Mutating a minibinder against aldehyde dehydrogenase

The target is aldehyde dehydrogenase, represented by this sequence: MAYDIKMESRHTAKVACRLIPSASAIGTCASRRALDEAVEGIADKYEIGGDFTSTSVFYTVEFESDTSTELVSKAARDFTRWLAGRKDFCKA

The starting binder is: SERRELEELLRWRLAFLRRRLSKLRERHRRNRDRDPESLVRFAARAYSHVVEFVNSSSMGVVSDEVKREVLREAHDLFTAAVREILA

Predicted complex (target, then binder):
Amino acid sequence: MAYDIKMESRHTAKVACRLIPSASAIGTCASRRALDEAVEGIADKYEIGGDFTSTSVFYTVEFESDTSTELVSKAARDFTRWLAGRKDFCKA
Amino acid sequence: SERRELEELLRWRLAFLRRRLSKLRERHRRNRDRDPESLVRFAARAYSHVVEFVNSSSMGVVSDEVKREVLREAHDLFTAAVREILA
């Protein structure tokens, strides 16, 4: 399932996704932790900002840089590739 | 219940903020000559997202007491990170 990247400004990129709830709370917590670790790992790789906001099962991941649109674009592409390999998230 | 689920989500957002700020402090420790202003901006952005999340309408069922506690902890984490990065 394909994901859209929104280039909100020269120095930010956003990716929206939806968590597919697990039947168990343990599975849902694991999915949230994996997203957290993926966002942080990608942001650390490019030495940029990375964070997310969420309401219920809907997540918006944002990468930001003071200096480089290219780095945030690369980070967003890395994140969409990570999402594409998951079974627990889908397009928002 | 919805309230308990949302309170768990607040705890996860706070834990994410804590981990993110720890990583920014680690980046600073690895290279103190690197642009500390960017690290402060990233920390401020991460902190502001928690504030926005806590104050969103979807958190309406969460008590003001829990919201205030989360905001206080987030602010303390942010302040500590900024103090180290700018020290």

Every structure and outcome described here is a computed prediction, and none comes from a binding measurement.

The first design is Leu9Arg+Lys23Arg. On the binder's first helix, Leu9 packs against target Arg32 and Lys23 against target Glu40. The design is predicted to bind worse than the starting binder, which remains the parent sequence. No reliable pose emerges. Arginine at position 9 may be repelled by target Arg32, though the two mutations cannot be judged separately.

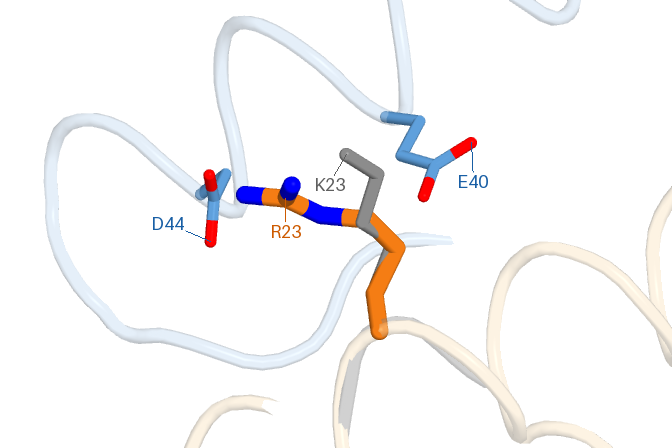
Lys23Arg beside target Glu40 and Asp44, with the old side chain gray, the new one orange and target residues blue. Dashes in these pictures mark polar contacts in a single prediction; only those that persist from model to model count as bonds in the text.

Next comes Arg13Lys+Arg19Tyr, also on the first helix. Arg13 forms a salt bridge with target Asp51, packs against target Phe52 and hydrogen-bonds to its backbone. Arg19 pairs with target Asp36 and Glu40. This design is predicted to bind far better and becomes the parent sequence. The pose shifts: Lys13 now pairs with Asp36, and Tyr19 lies against Glu40. Binder Trp12 gains packing on target Asp36 and Glu37, and binder Phe16 trades target Phe52 for Glu37. The benefit may come from seating the aromatic rings along this acidic helix while lysine supplies a countercharge, but neither mutation can take the credit alone.

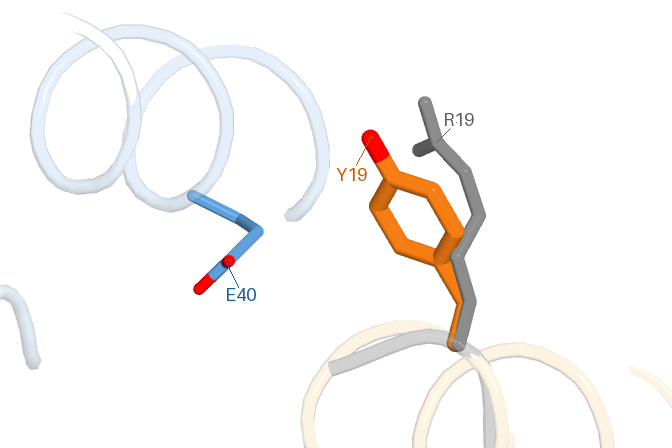
Arg19Tyr next to target Glu40.

Leu9Arg+Phe42Arg changes both helices. Leu9 now rests against target Arg33, while Phe42, on the second helix, covers target Ile48, Gly49 and Glu64. Predicted binding is far worse, with no dependable pose, and the pair is dropped. Position 9 again puts a positive charge near a target arginine, a possible cause, although the effect of replacing Phe42 is mixed in.

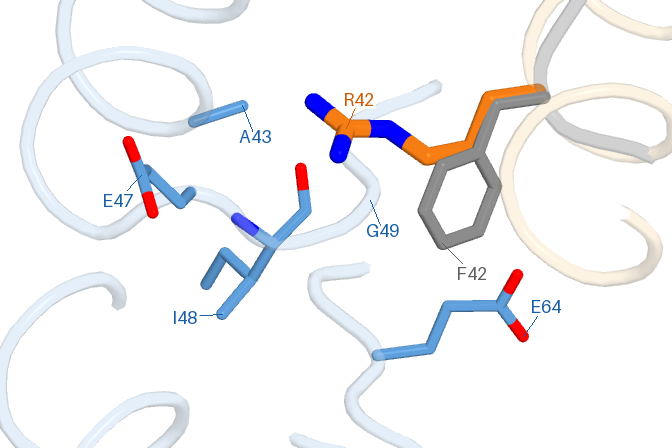
Phe42Arg with target Ala43, Glu47, Ile48, Gly49 and Glu64.

Phe42Arg+His49Arg replaces two rings on the second helix. Phe42 has the contacts just described, and His49 packs against target Phe52. The design is predicted to bind far worse than the parent sequence, which stays in place. Its position on the target is uncertain. A long, charged arginine may be a poor substitute for a compact ring beside Phe52, but either mutation could be responsible.

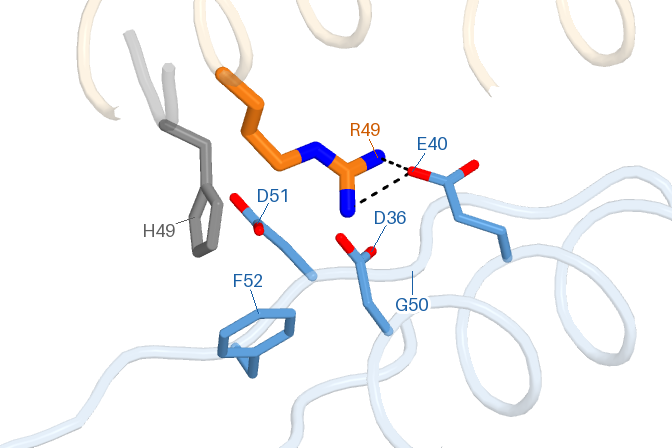
His49Arg with target Asp36, Glu40, Gly50, Asp51 and Phe52.

In Tyr19Arg+Asn31His, the tyrosine lying against target Glu40 reverts to arginine, and Asn31, a loop residue with no lasting target contact, becomes histidine. The prediction is for far worse binding, so neither mutation is kept. His31 hydrogen-bonds to target Glu47, but Arg19 finds no stable partner, and binder Trp12 loses its packing on target Asp36. With Asp36 already paired to binder Lys13, a ring may be more useful at position 19 than another positive charge.

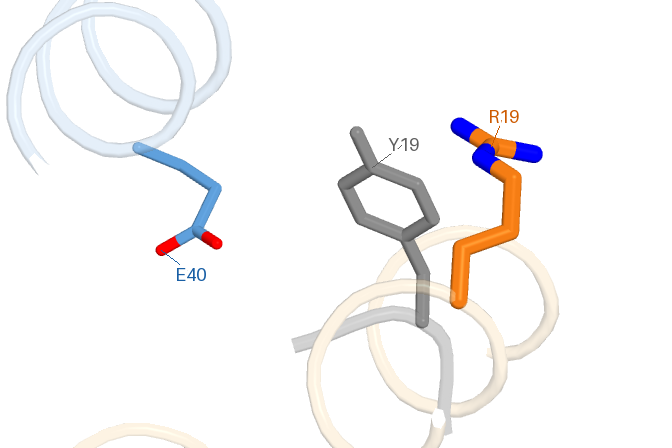
Tyr19Arg near target Glu40.

The next design is Arg20Ala+Phe42Tyr. Arg20, on the first helix, packs and pairs with target Glu40 and hydrogen-bonds to the backbone of target Gly50. Phe42 sits over target Ile48, Gly49 and Glu64. This combination is predicted to bind far worse and is set aside. Tyr42 preserves the packing and adds a hydrogen bond to Glu64. Ala20 still touches Glu40 but can make neither of arginine's polar interactions, and binder Tyr19 loses its hold on Glu40. Those losses probably outweigh the new hydrogen bond.

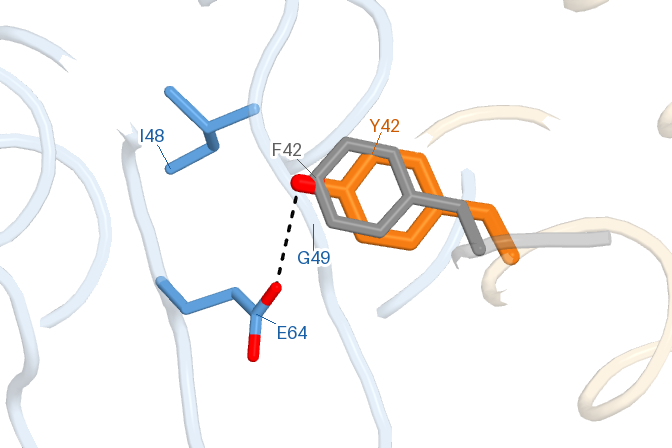
Phe42Tyr with target Ile48, Gly49 and Glu64.

Arg34Glu+Arg45Ile replaces a loop arginine paired with target Glu47 and a second-helix arginine that packs and pairs with target Asp51. Binding is predicted to be far worse, and the parent sequence is retained. No convincing pose is found. Glutamate would face a like charge, and isoleucine cannot offset the charge of Asp51, so both mutations plausibly cost something.

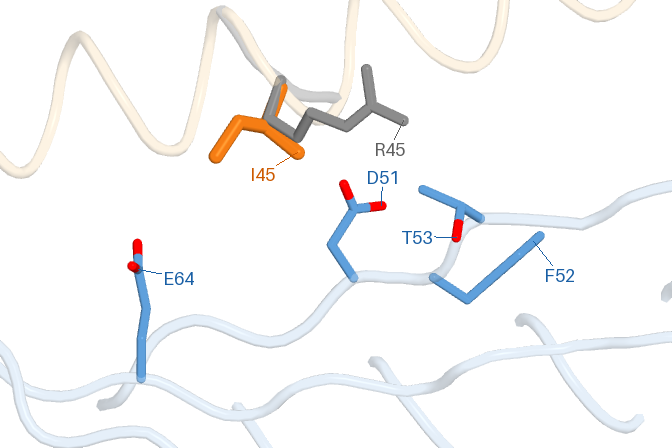
Arg45Ile with target Asp51, Phe52, Thr53 and Glu64.

Leu9Ala+Arg45Asp shortens the leucine resting on target Arg33 and reverses the charge of the arginine paired with target Asp51. This design, too, is predicted to bind far worse and is discarded. It has no well-defined pose. Aspartate at position 45 would turn an attraction into a repulsion, and alanine may give up useful packing as well.

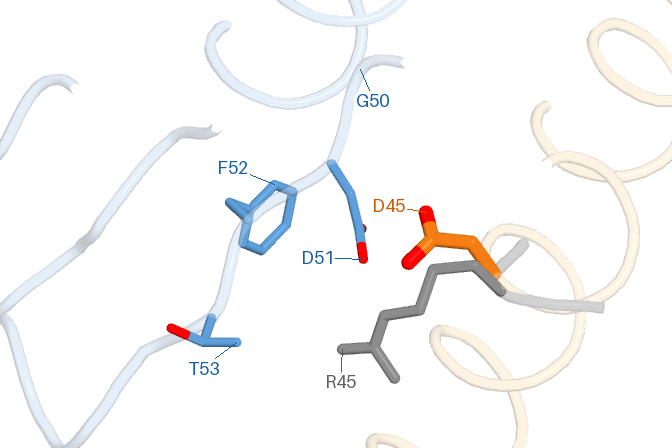
Arg45Asp with target Gly50, Asp51, Phe52 and Thr53.

Lys13Gly+Arg20Phe acts on two basic residues of the first helix. Lys13 pairs with target Asp36, while Arg20 engages target Glu40 and the Gly50 backbone. Far worse binding is predicted, leaving the parent sequence unchanged. The binder cannot be placed reliably. Neither replacement can form a salt bridge, and the flexibility of glycine may also loosen the helix.

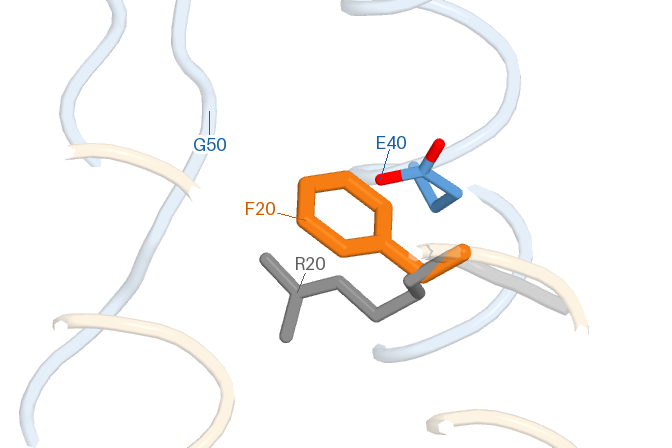
Arg20Phe beside target Glu40 and Gly50.

Asn31His+Phe42Arg combines the loop position, where asparagine has no persistent target contact, with the second-helix position that covers target Ile48, Gly49 and Glu64. It is predicted to bind far better and becomes the new parent sequence. Arg42 forms a salt bridge with Glu64, while His31 makes no steady contact. The pose shifts again, bringing binder Glu2 onto target Ile26 and binder Leu6 onto target Ala25 and Ile26. Binder Arg27 leaves target Ala43, Asp44 and Glu47.

The new charge pair and the packing near the binder's N terminus are plausible sources of the gain, while the contacts do not explain any role for His31. Both mutations appeared earlier in designs predicted to bind far worse. Either their partners there were at fault, or these two work only together.

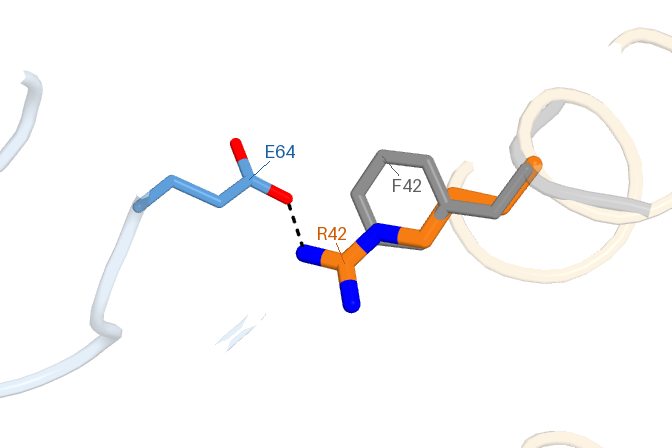
Phe42Arg next to target Glu64.

From this parent sequence comes Phe16Tyr+Arg27Phe, on the first helix. Phe16 packs against target Asp36, Glu37 and Glu40, and Arg27 now pairs with target Asp66. The design is predicted to bind far worse and is not carried forward. No trustworthy pose results. Phenylalanine at position 27 cannot keep the salt bridge, and the added hydroxyl at position 16 may be hard to accommodate against the target helix.

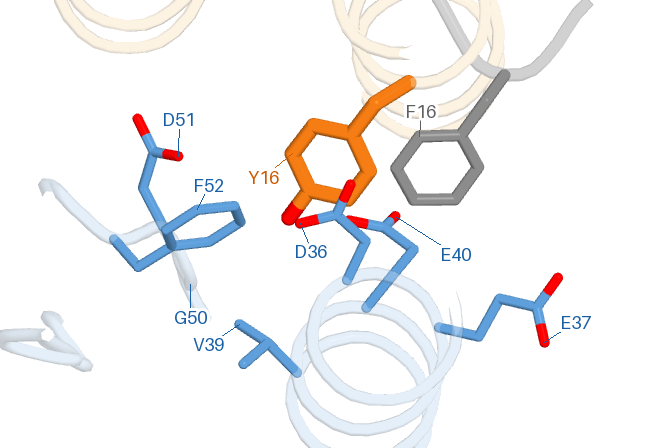
Phe16Tyr with target Asp36, Glu37, Val39, Glu40, Gly50, Asp51 and Phe52.

In Leu9Arg+Lys13Arg, the leucine being replaced only grazes target Ile26, Cys29 and Arg33, and the lysine pairs with target Asp36. Predicted binding falls far below that of the parent sequence, which is kept. The pose is unresolved. Arginine at position 9 would again approach a basic stretch of the target, and the bulkier charged group at position 13 may suit this pose less well than lysine.

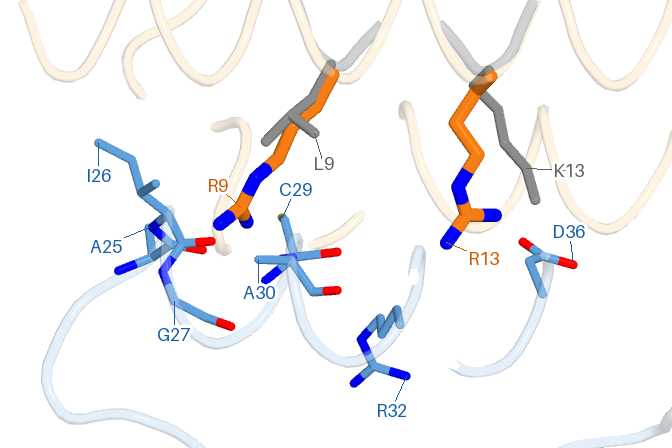
Leu9Arg and Lys13Arg with target Ala25, Ile26, Cys29, Ala30, Arg32 and Asp36.

Arg20Phe+Arg45Gln replaces the arginines that converge on target Asp51. Arg20 also packs and pairs with target Glu40, and Arg45 packs against Asp51 and target Thr53. The result is predicted to bind far worse, and both arginines stay. There is no credible pose to inspect. Two neutral replacements would leave Asp51 without either countercharge, which is a likely explanation.

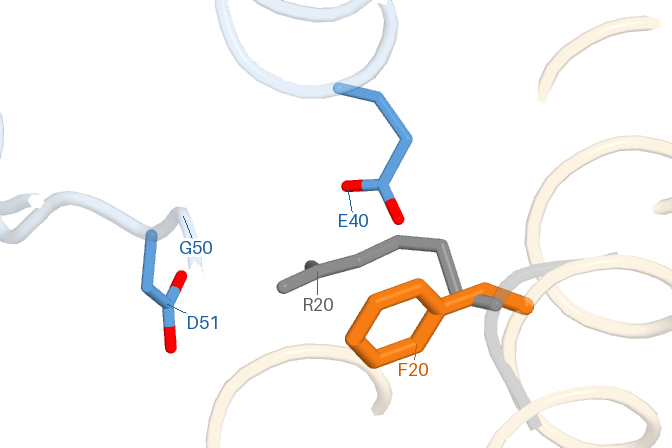
Arg20Phe with target Glu40, Gly50 and Asp51.

Leu9Gln+Trp12Asp puts polar residues on neighboring turns of the first helix. Leu9 lightly brushes target Ile26, Cys29 and Arg33. Trp12 spreads over target Arg33, Asp36 and Glu37, and hydrogen-bonds to Glu37. This pair is predicted to bind far worse and is rejected. The binder has no clear placement. Aspartate removes a broad packing surface and brings negative charge toward acidic residues, making it the likelier cause, though glutamine may contribute.

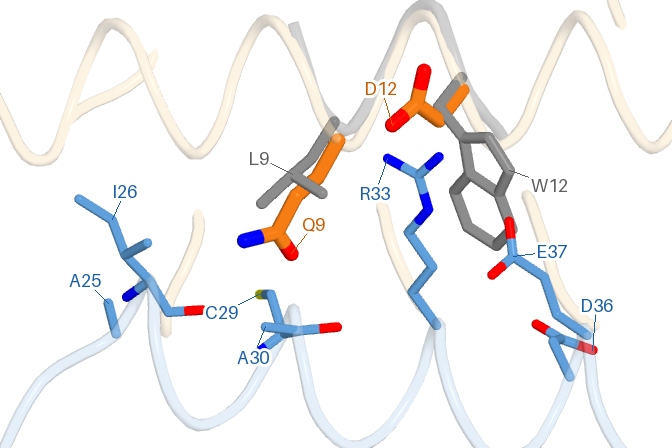
Leu9Gln and Trp12Asp with target Ala25, Ile26, Cys29, Ala30, Arg33, Asp36 and Glu37.

Leu9Met+Lys13Pro changes the same lightly engaged leucine along with the lysine paired to target Asp36. The prediction is far worse binding, so the parent sequence stands. Met9 packs against target Cys29, but Pro13 has no sustained contact. Binder Arg20 picks up Asp36, while binder Trp12 loses packing on target Glu37 and binder Arg34 loses its salt bridge to target Asp66. Proline lacks both lysine's charge and the backbone NH used in helical hydrogen bonding, so it could mask any benefit from methionine.

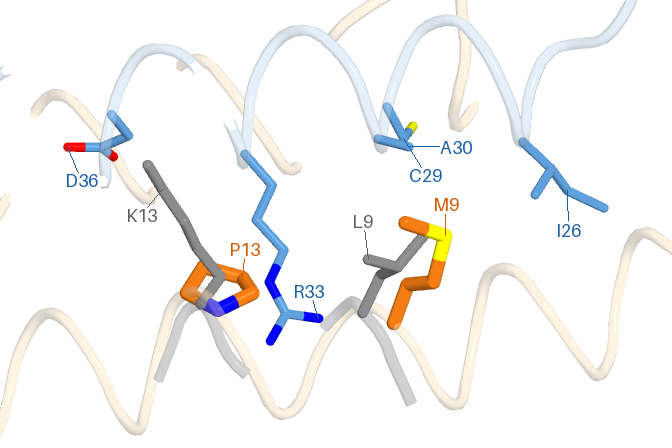
Leu9Met and Lys13Pro with target Ile26, Cys29, Ala30, Arg33 and Asp36.

Lys13Arg+Arg20Lys exchanges two basic residues without altering the net charge. Lys13 pairs with target Asp36, and Arg20 bridges target Glu40 and Asp51. The design is predicted to bind far worse, and the exchange is not adopted. Arg13 keeps the salt bridge to Asp36. Lys20 still packs against Glu40 but pairs with Asp36 instead of its former partners, and binder Trp12 no longer packs on Asp36. Side-chain shape appears to matter as well as charge: arginine's longer reach and forked tip may be what lets position 20 span its two partners.

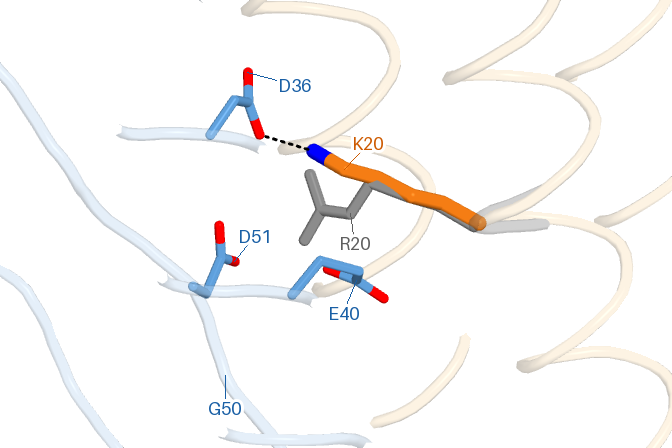
Arg20Lys with target Asp36, Glu40, Gly50 and Asp51.

Trp12Arg+Phe53Met replaces an aromatic residue on each helix. Trp12 covers target Arg33, Asp36 and Glu37, and Phe53 packs against target Cys29. Binding is predicted to be far worse, and the parent sequence is retained. No reliable pose is obtained. Arginine could in principle pair with the acidic residues, but it would also neighbor Arg33, and neither replacement offers the rigid ring surface of the original.

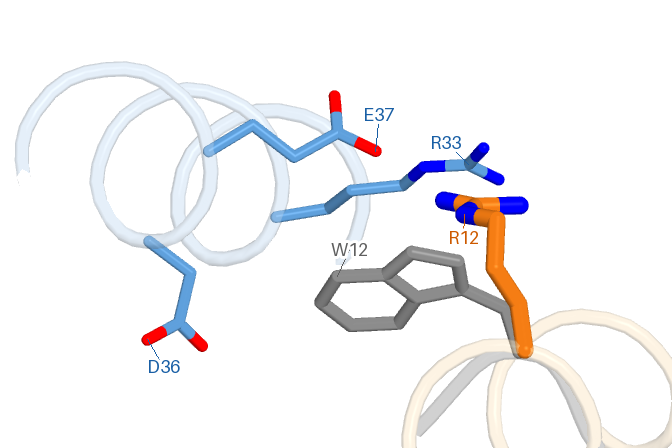
Trp12Arg with target Arg33, Asp36 and Glu37.

The best design overall carries Arg13Lys+Arg19Tyr+Asn31His+Phe42Arg. It is predicted to bind far better than the starting binder, with a confidently modelled interface, and its sequence is: SERRELEELLRWKLAFLRYRLSKLRERHRRHRDRDPESLVRRAARAYSHVVEFVNSSSMGVVSDEVKREVLREAHDLFTAAVREILA

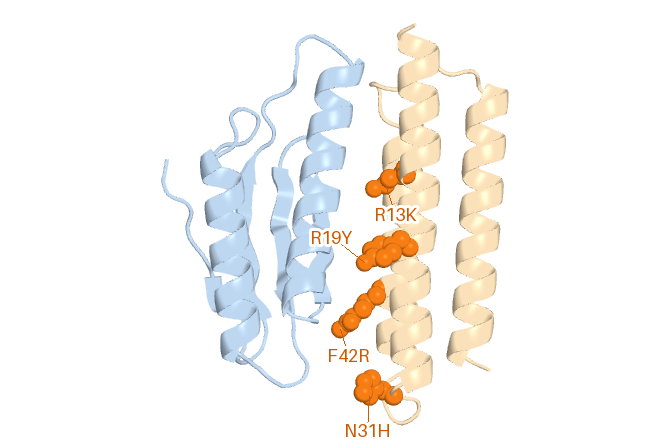
The final complex, with the target pale blue, the binder pale orange and side chains that differ from the start shown as orange spheres.

Against this largely acidic site, the predictions favor a binder that mixes aromatic packing with well-placed positive charges. On the first helix, Trp12, Phe16 and Tyr19 lay their rings along the target helix from Arg33 to Glu40, with hydrogen bonds from Trp12 to target Glu37 and from Tyr19 to target Asp44. Between them, binder Lys13 meets target Asp36, Arg20 spans target Glu40 and Asp51, and Lys23 pairs with target Glu40 and Asp44. Binder Arg27 and Arg34 reach target Asp66.

On the second helix, the favored residues are Arg42 opposite target Glu64, Arg45 opposite target Asp51, and the rings of His49 and Phe53 against target Phe52 and Cys29, respectively. Binder Glu2, Glu5, Leu6 and Ser58 extend the packing onto the patch formed by target Ala25 and Ile26.

The predictions argue against positive charge at binder position 9, near the target's arginines, and against replacing Trp12 with a charged residue. They also disfavor neutralizing Arg20 or Arg45, putting acidic residues opposite the target's own, placing glycine or proline at position 13, and treating lysine and arginine as interchangeable. Because every mutation was made as part of a pair, these preferences are inferences about combinations, and a residue that fares poorly with one partner may do well with another.